# A minibinder at the sheet edge of a farnesol dehydrogenase-like protein

The starting design is an 82-residue minibinder that pairs one strand with the sheet of its target, a farnesol dehydrogenase-like protein from Calyptratae, and lays a helix alongside. Binding outcomes here are computed from predicted structures; nothing is measured.

Target sequence, possibly a single domain: MERWTNKIAVVTGASAGIGAATCKSLAEKGMIVVGLARRVETMESQTRPLIAKEFQRNFYTHKCDVSDEKSVKTAFAWIVKNFGGVDVLVNNAGIAKTGRIVDADESMLRDTININVLGVV

Starting binder: SEVFPFVIKIDLKESEVEIRFVPDGSEIPVNPPEIKSSDSDDVIAEKVVIIIDIAMKIMEKLKKKKKNKKKGKRYMLVVDIS

The two are predicted to dock like this:
């Protein structure tokens, strides 16, 4: 329980499928989960109800179009402001800059995450 | 502060799970659960959580090995699902 508590998870593609199911599972472990999808209303109507009621308060939502760099930066700036940072990123609806983090060396991968996920210039 | 991603790659098409510690790009040998093409979204999500738990345990051990040297560096776990 301690390993999960006070940890911030962000899940892209959170309104359906694996993304929604992952939000449920992580929130039910006691993590704070921020779901990202193009439509907040869909996550509120489809994803939040999947989560056992005592854990639904751990789930937060923000609009994010992962193909739009501005949208990603805005969403992650909001997350950092409200939660202090991100401990786990579940990149289910691939963030556009790399889509996947597969071929970066340490420096490039760090820069990609800092720029696109954490809003560091 | 710098954030160093600890990367998990999950390839649903190839049923492959790769866990990588990013600072040197090395692959860390672990025994993650197998994700099968027949798994439902719920089963896949539960296995993803198991993989995250494995990775967080490894990250905790790595933090202890650093002996609390000046640490402006933090690790973030990234799970890239394709």
């Amino acid at each position: 329980m301690e390993r999960w508590t006070n940890k911030i998870a962000v899940v892209t593609g959170a309104s359906a499928g694996i993304g929604a199911a992952t939000c449920k599972s992580l929130a039910e472990k006691g993590m704070i989960v921020v779901g990202l999808a193009r439509r907040v209303e869909t996550m509120e109507s489809q994803t939040r109800p999947l989560i056992a009621k005592e854990f639904q308060r751990n789930f937060y939502t923000h609009k994010c179009d992962v193909s739009d760099e501005k949208s990603v930066k805005t969403a992650f700036a909001w997350i950092v402001k409200n939660f202090g940072g991100v401990d786990v990123l579940v990149n289910n609806a691939g963030i556009a800059k790399t889509g996947r983090i597969v071929d970066a060396d340490e420096s490039m991968l760090r820069d990609t995450i800092n720029i696109n996920v954490l809003g560091v210039v | 502060s710098e954030v160093f991603p600890f990367v998990i790659k999950i390839d649903l098409k190839e049923s492959e799970v790769e866990i990588r510690f990013v600072p040197d790009g090395s692959e860390i040998p672990v025994n993650p659960p197998e994700i099968k093409s027949s798994d439902s979204d719920d089963v896949i999500a539960e296995k993803v959580v198991i993989i995250i738990d494995i990775a967080m345990k490894i990250m905790e051990k790595l933090k202890k090995k650093k002996k609390n040297k000046k640490k402006g560096k933090r690790y973030m776990l990234v799970v890239d699902i394709s």

In binder strand 3, L77, V79 and I81 form backbone hydrogen bonds with target D87, L89 and N91. Binder helix 1 runs from target I18 to target W4 and R3, where binder D53 and E60 form salt bridges with the arginine. Binder strand 1 rests against target L109, R110 and L118.

## Helix, sheet and adjoining loop

Relative to the starting design, A45Q+M76Q is predicted to bind worse. In helix 1, Q45 keeps the alanine's contact with target A21 but not with T22. In strand 3, M76 lies against target V86 and I113, whereas Q76 hydrogen bonds to the V86 backbone. Binder D41 also leaves target G17 and I18, and binder V49 leaves target W4. Lost nonpolar packing may outweigh the new hydrogen bond, although the two substitutions cannot be judged separately.

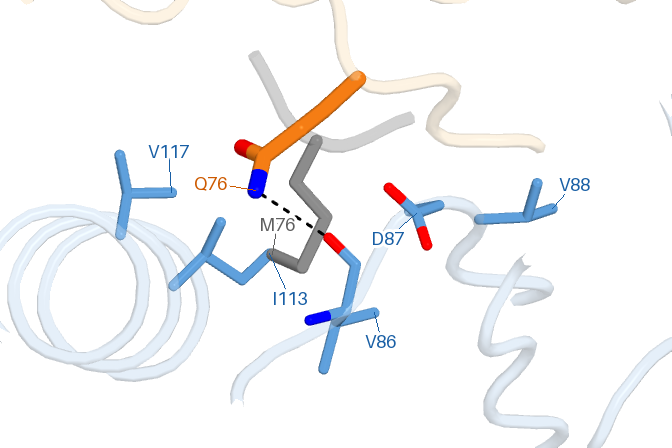
M76Q near target V86, V88 and I113, with the old side chain gray, the new one orange and target residues blue. These views use one predicted model apiece and draw its polar contacts as dashes; a bond that most other predictions lack is treated as absent in the text.

V7M+D41N is predicted to be tolerated, without a gain. The longer M7 in strand 1 reaches target I101 as well as L109, while N41 in helix 1 sits against target G17 and I18 as the aspartate does. Binder F21 also meets target E106 and L109, but the added contacts bring no evident benefit.

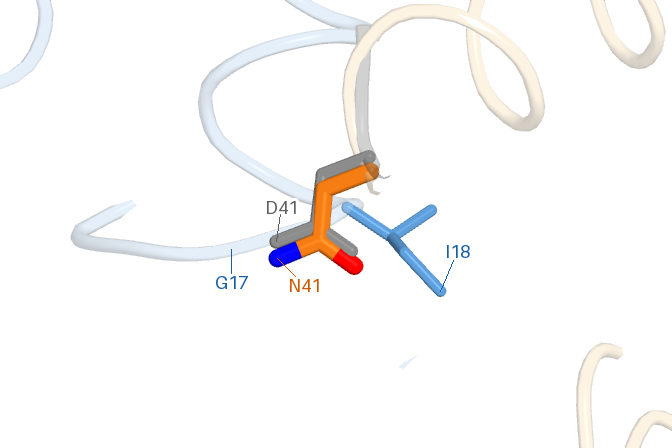
D41N beside target G17 and I18.

The loop substitution P23D is computed to be neutral. The proline has no stable target contact, and the aspartate only grazes target E106, probably too lightly for their like charges to matter. The starting design remains the current lead.

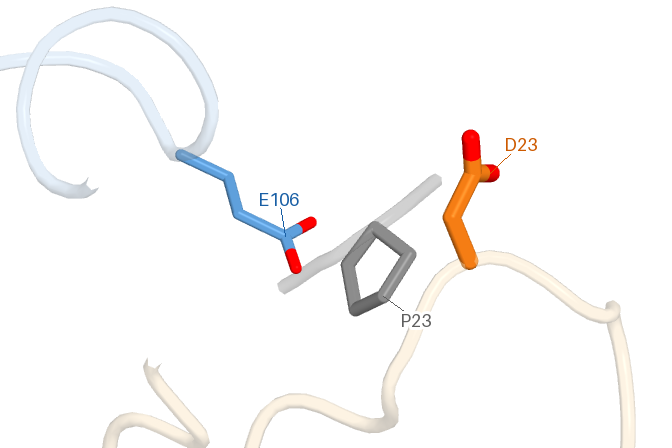
P23D beside target E106.

R20I, in strand 2, is predicted to improve binding. The arginine has no persistent partner on the target, whereas the isoleucine settles against target I101, and neighboring binder F21 gains contact with target E106. A branched hydrocarbon plausibly suits this nonpolar spot better than a flexible, charged side chain. The variant becomes the current lead.

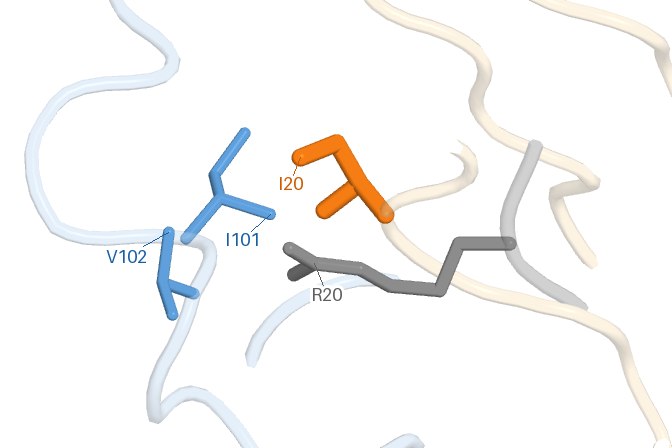
R20I near target I101 and V102, with the old binder superimposed on the new pose.

## The face of helix 1

V49A performs on a par with the current lead in silico. The valine touches target W4, S25, L26 and K29, and the alanine retains only K29. The contacts do not explain why so much packing is dispensable.

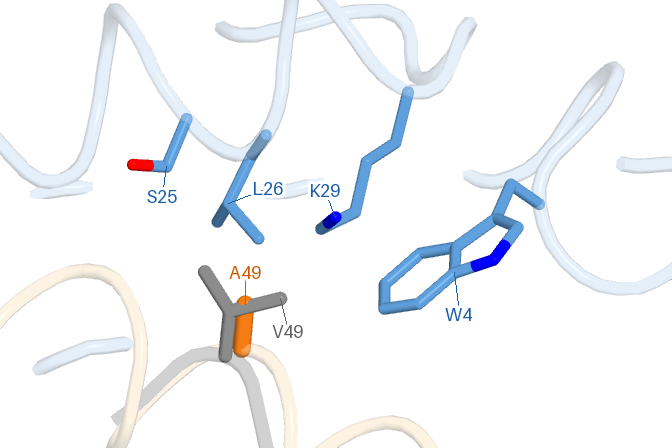
V49A among target W4, S25, L26 and K29.

For D41P+D53E, predicted binding is essentially unchanged. P41 stays against target G17 and I18, and E53 preserves both the salt bridge to target R3 and the contact with W4, as expected of another acidic residue. Elsewhere, binder M56 gains target K7 while binder V7 loses target L109.

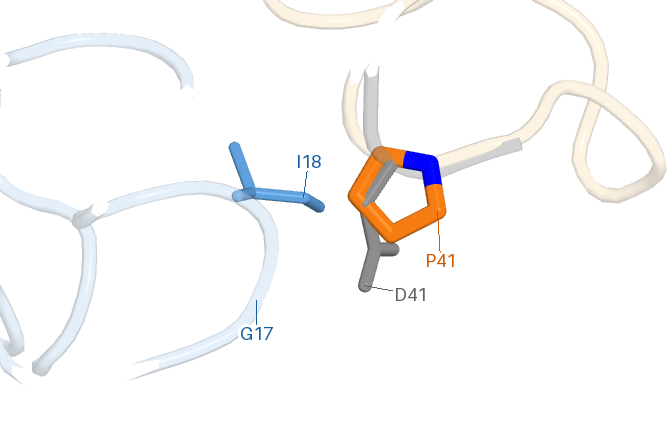
D41P, from the double variant, beside target G17 and I18.

D41P alone is also predicted to be tolerated. Proline covers target G17 and I18 just as aspartate does. Together with the earlier asparagine, this suggests that the contact does not depend on a negative charge.

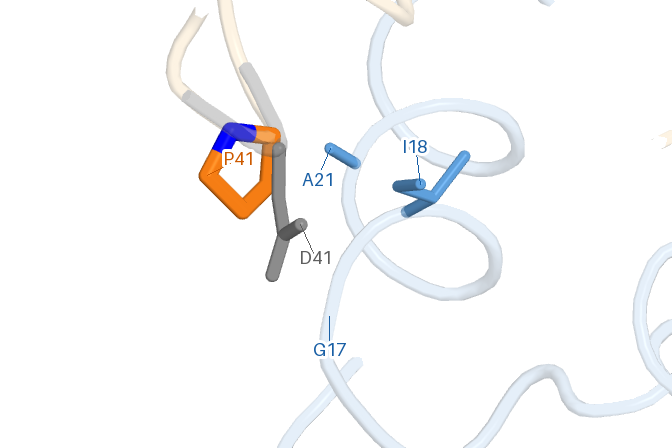
D41P near target G17, I18 and A21.

D53F is computed to be neither favorable nor unfavorable. The ring gives up the salt bridge to target R3, keeps W4 and adds K29 and M31, while binder M56 gains target K7, M31 and V88. Binder E2, V7 and V49 lose target R110, L109 and W4, respectively. New packing may roughly offset these losses, and the current lead still carries only R20I.

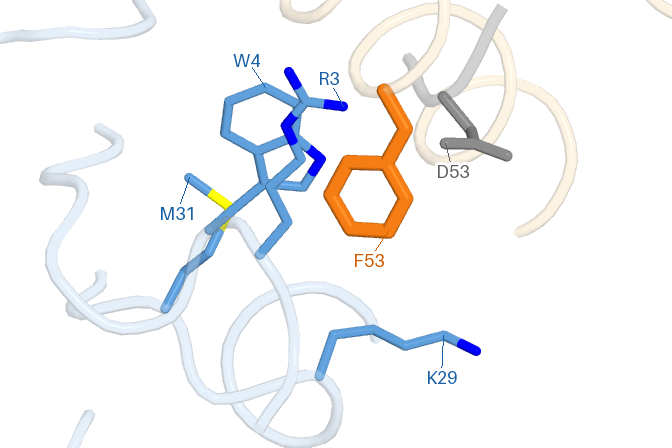
D53F among target R3, W4, K29 and M31.

## Strands 2 and 3

In strand 2, F21N leaves predicted binding about the same. Asparagine contacts target E106 and L109 as phenylalanine does, so the aromatic ring appears unnecessary here.

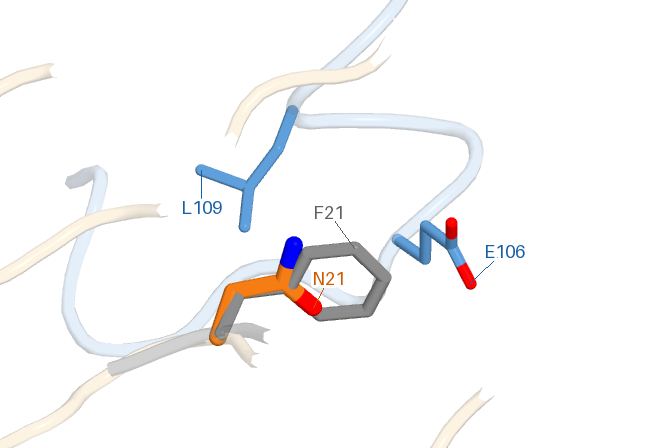
F21N beside target E106 and L109.

M76L+V79N is predicted to be severely damaging. The binder adopts a different pose in which neither residue engages the target consistently. Position 76 loses target V86 and I113, and position 79 loses its backbone hydrogen bonds to target L89 and N91. Asparagine is polar and less inclined than valine to form a strand, so it may undermine the pairing, but this variant alone cannot assign the loss.

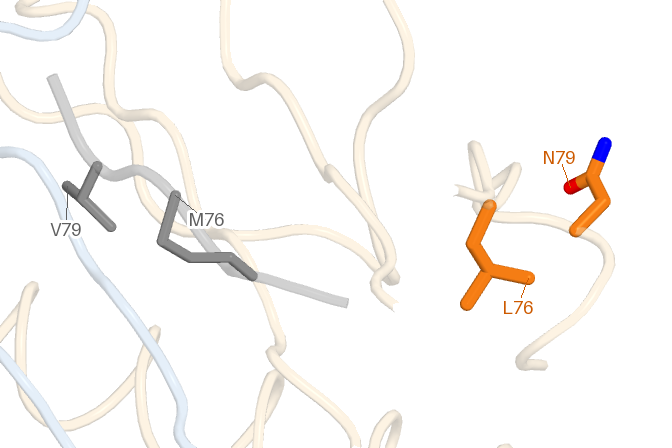
M76L+V79N, with the old binder superimposed on the new pose and no target residue near enough to draw.

## Helix 1 and the target's N-terminal region

A45V+D53S outperforms the current lead in silico. Where A45 touches target A21 and T22, the larger V45 touches I18 and A21. S53 replaces the salt bridge to target R3 with a hydrogen bond and stays against W4. Binder M56 gains target K7 and V88, while binder E2, D41 and V49 lose target R110, G17 and W4, respectively. A better nonpolar fit along the helix is a plausible cause, though neither substitution is tested alone. Both join R20I in the current lead.

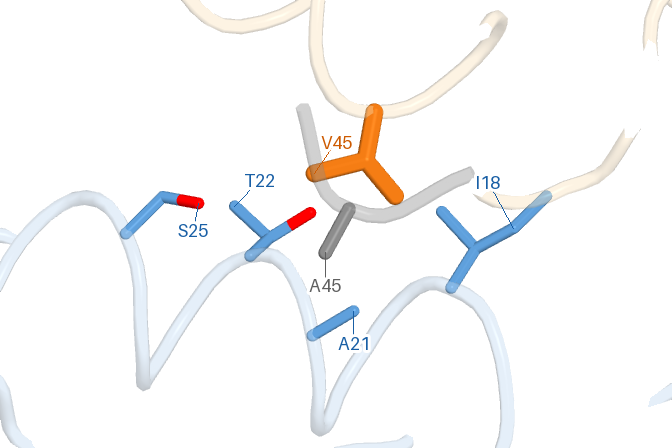
A45V among target I18, A21, T22 and S25.

Farther along the helix, E60I makes little difference to predicted binding. The glutamate only brushes target K7, whereas the isoleucine rests on target E2 and R3. Salt bridges appear between binder K64 and target E2, and between binder E2 and target R110. Binder V49 trades target K29 for L26, and binder M56 loses target W4. These exchanges seem to cancel, and the substitution is not retained.

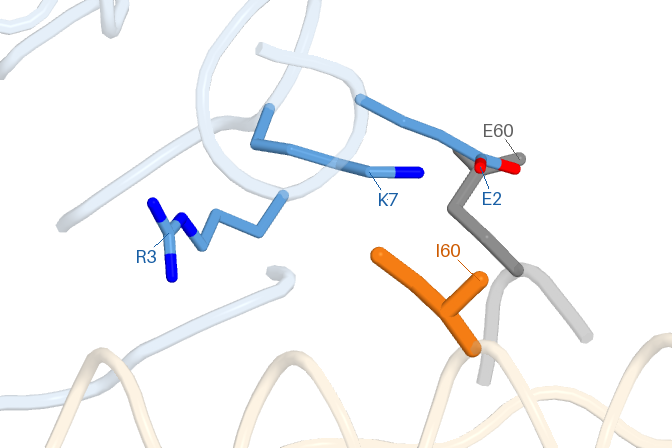
E60I near target E2, R3 and K7.

## Strands 1 and 2

V7I+E18V is computed to be strongly unfavorable. Neither position holds a stable target contact before or after substitution, yet the pose shifts. Binder P5 and M76 lose target I113, and binder M56 loses target V88. New interactions, from binder R74 to target D87 and from binder D80 and S82 to target N91, do not compensate. Direct contacts offer no explanation for the shift, which may originate within the binder's own sheet.

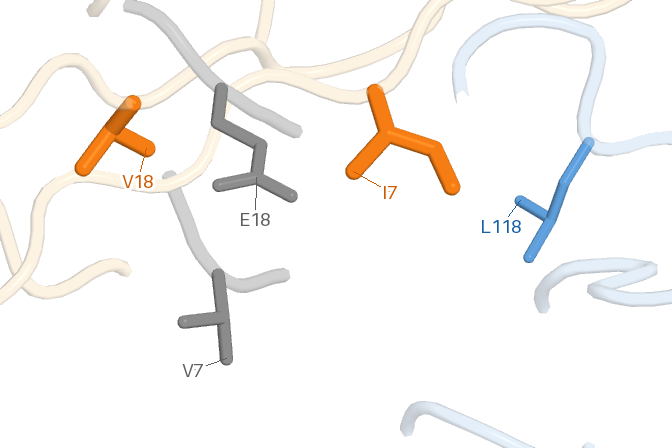
V7I+E18V with target L118, the old binder superimposed on the new pose.

K9A, in strand 1, underperforms by a wide margin in silico. The lysine makes only glancing contact with target V102, and the alanine has no steady partner. The pose shifts, bringing binder F6 to target I101 and binder R74 to target G84 and G85. Again binder P5 and M76 leave target I113, and binder M56 leaves target V88. The recurrence suggests that this packing matters and that K9 supports it indirectly.

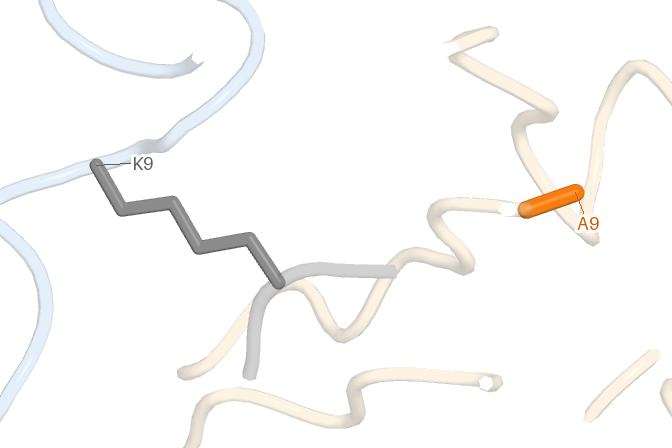
K9A, with the old binder overlaid on the new pose and no target residue in drawing range.

## The periphery and strand 3

The charge reversal E46K is predicted to be neutral. Neither side chain at this helix 1 position engages the target consistently, which probably accounts for the indifference to charge.

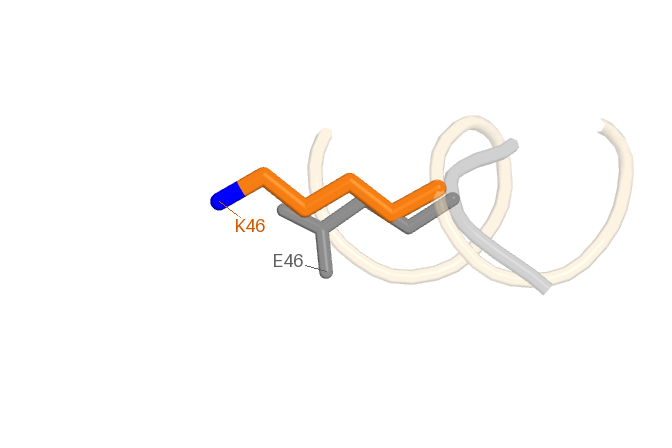
E46K, with no target residue close enough to show.

V3I+K67E matches the current lead in silico. In strand 1, I3 reaches target L118, which V3 in the current lead does not reliably touch. Position 67, in helix 2, has no stable contact with either charge. The extra peripheral packing seems to add little, and neither substitution is kept.

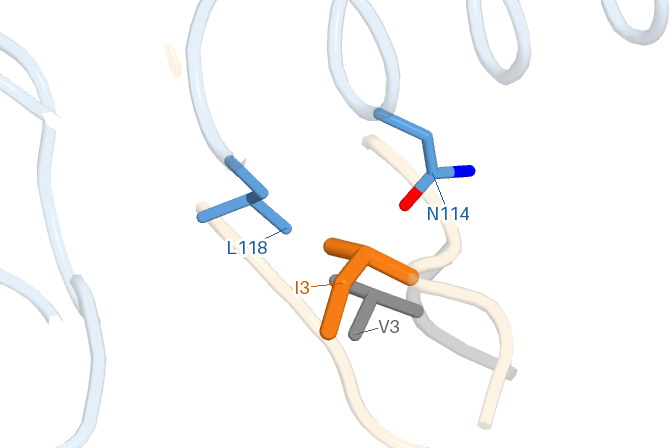
V3I near target N114 and L118, with the old binder overlaid on the new pose.

Y75N is predicted to impair binding. The tyrosine in strand 3 lightly touches target V86 and D87, and the asparagine skims only D87. So small a change hardly explains the result; the ring may instead help to stabilize the strand that pairs with the target.

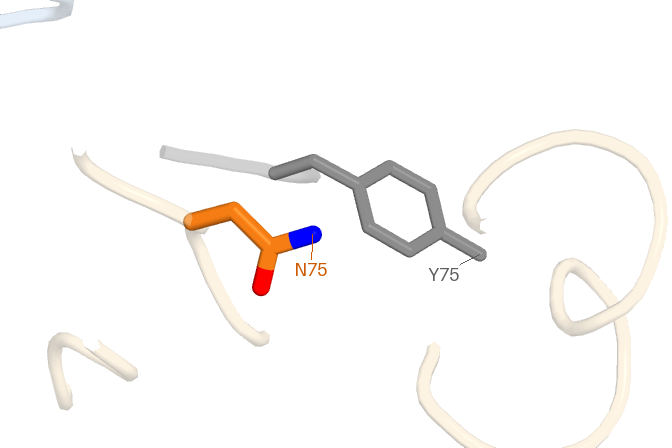
Y75N, with no target residue near enough to draw.

On its own, M76L is predicted to be tolerated, though it does not displace the current lead. Leucine keeps target V86 and exchanges I113 for D87 and V88, so losing I113 at this position alone need not be costly. The result points to V79N as the likelier source of damage in M76L+V79N, with the caveat that the two variants have different backgrounds.

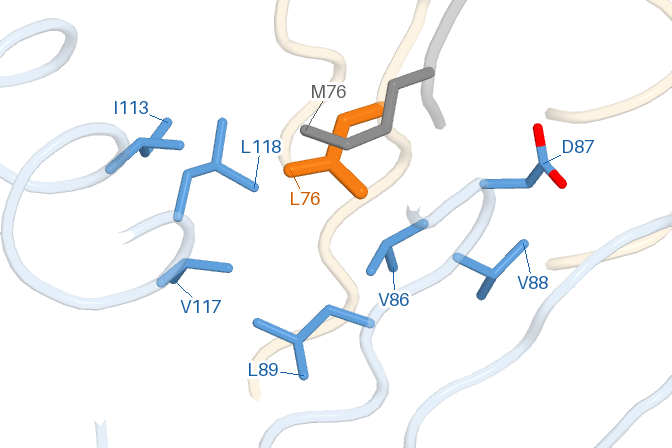
M76L near target V86, D87, V88 and I113.

## The interface as a whole

The best design carries R20I+A45V+D53S. It is predicted to bind better than the starting design, and its interface is modelled with confidence.

Final binder: SEVFPFVIKIDLKESEVEIIFVPDGSEIPVNPPEIKSSDSDDVIVEKVVIIISIAMKIMEKLKKKKKNKKKGKRYMLVVDIS

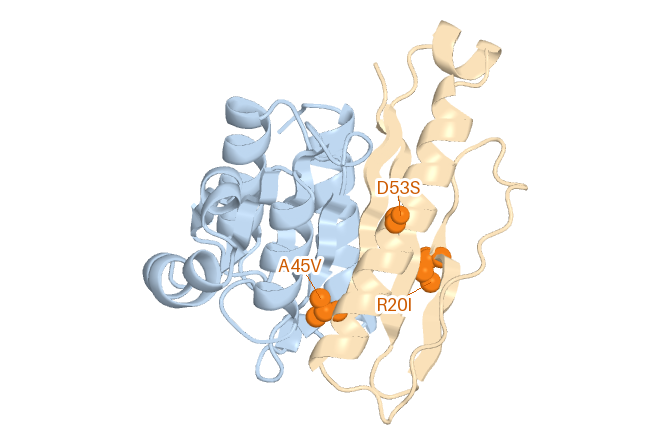
The final complex, with the target pale blue, the binder pale orange and the side chains of R20I, A45V and D53S as orange spheres.

The predictions favor a binder that extends the target's sheet, with L77, V79 and I81 pairing to target D87, L89 and N91. Strand-forming, nonpolar side chains appear to suit this segment, with methionine or leucine at binder position 76. In strand 2, isoleucine at position 20 is preferred to arginine opposite target I101.

Along helix 1, the favored combination is valine at 45, against target I18 and A21, with a small hydrogen-bonding serine at 53, beside target R3. Binder I52 and M56 cover target W4 and V88, although neither is varied. Binder positions 21, 23, 41, 46, 49 and 60 accept the substitutions tried without predicted gain.

The predictions argue against asparagine at binder position 75 and probably 79, and against paired glutamines at 45 and 76. They also disfavor K9A and V7I+E18V, which shift the modelled pose even though these positions have little or no contact with the target.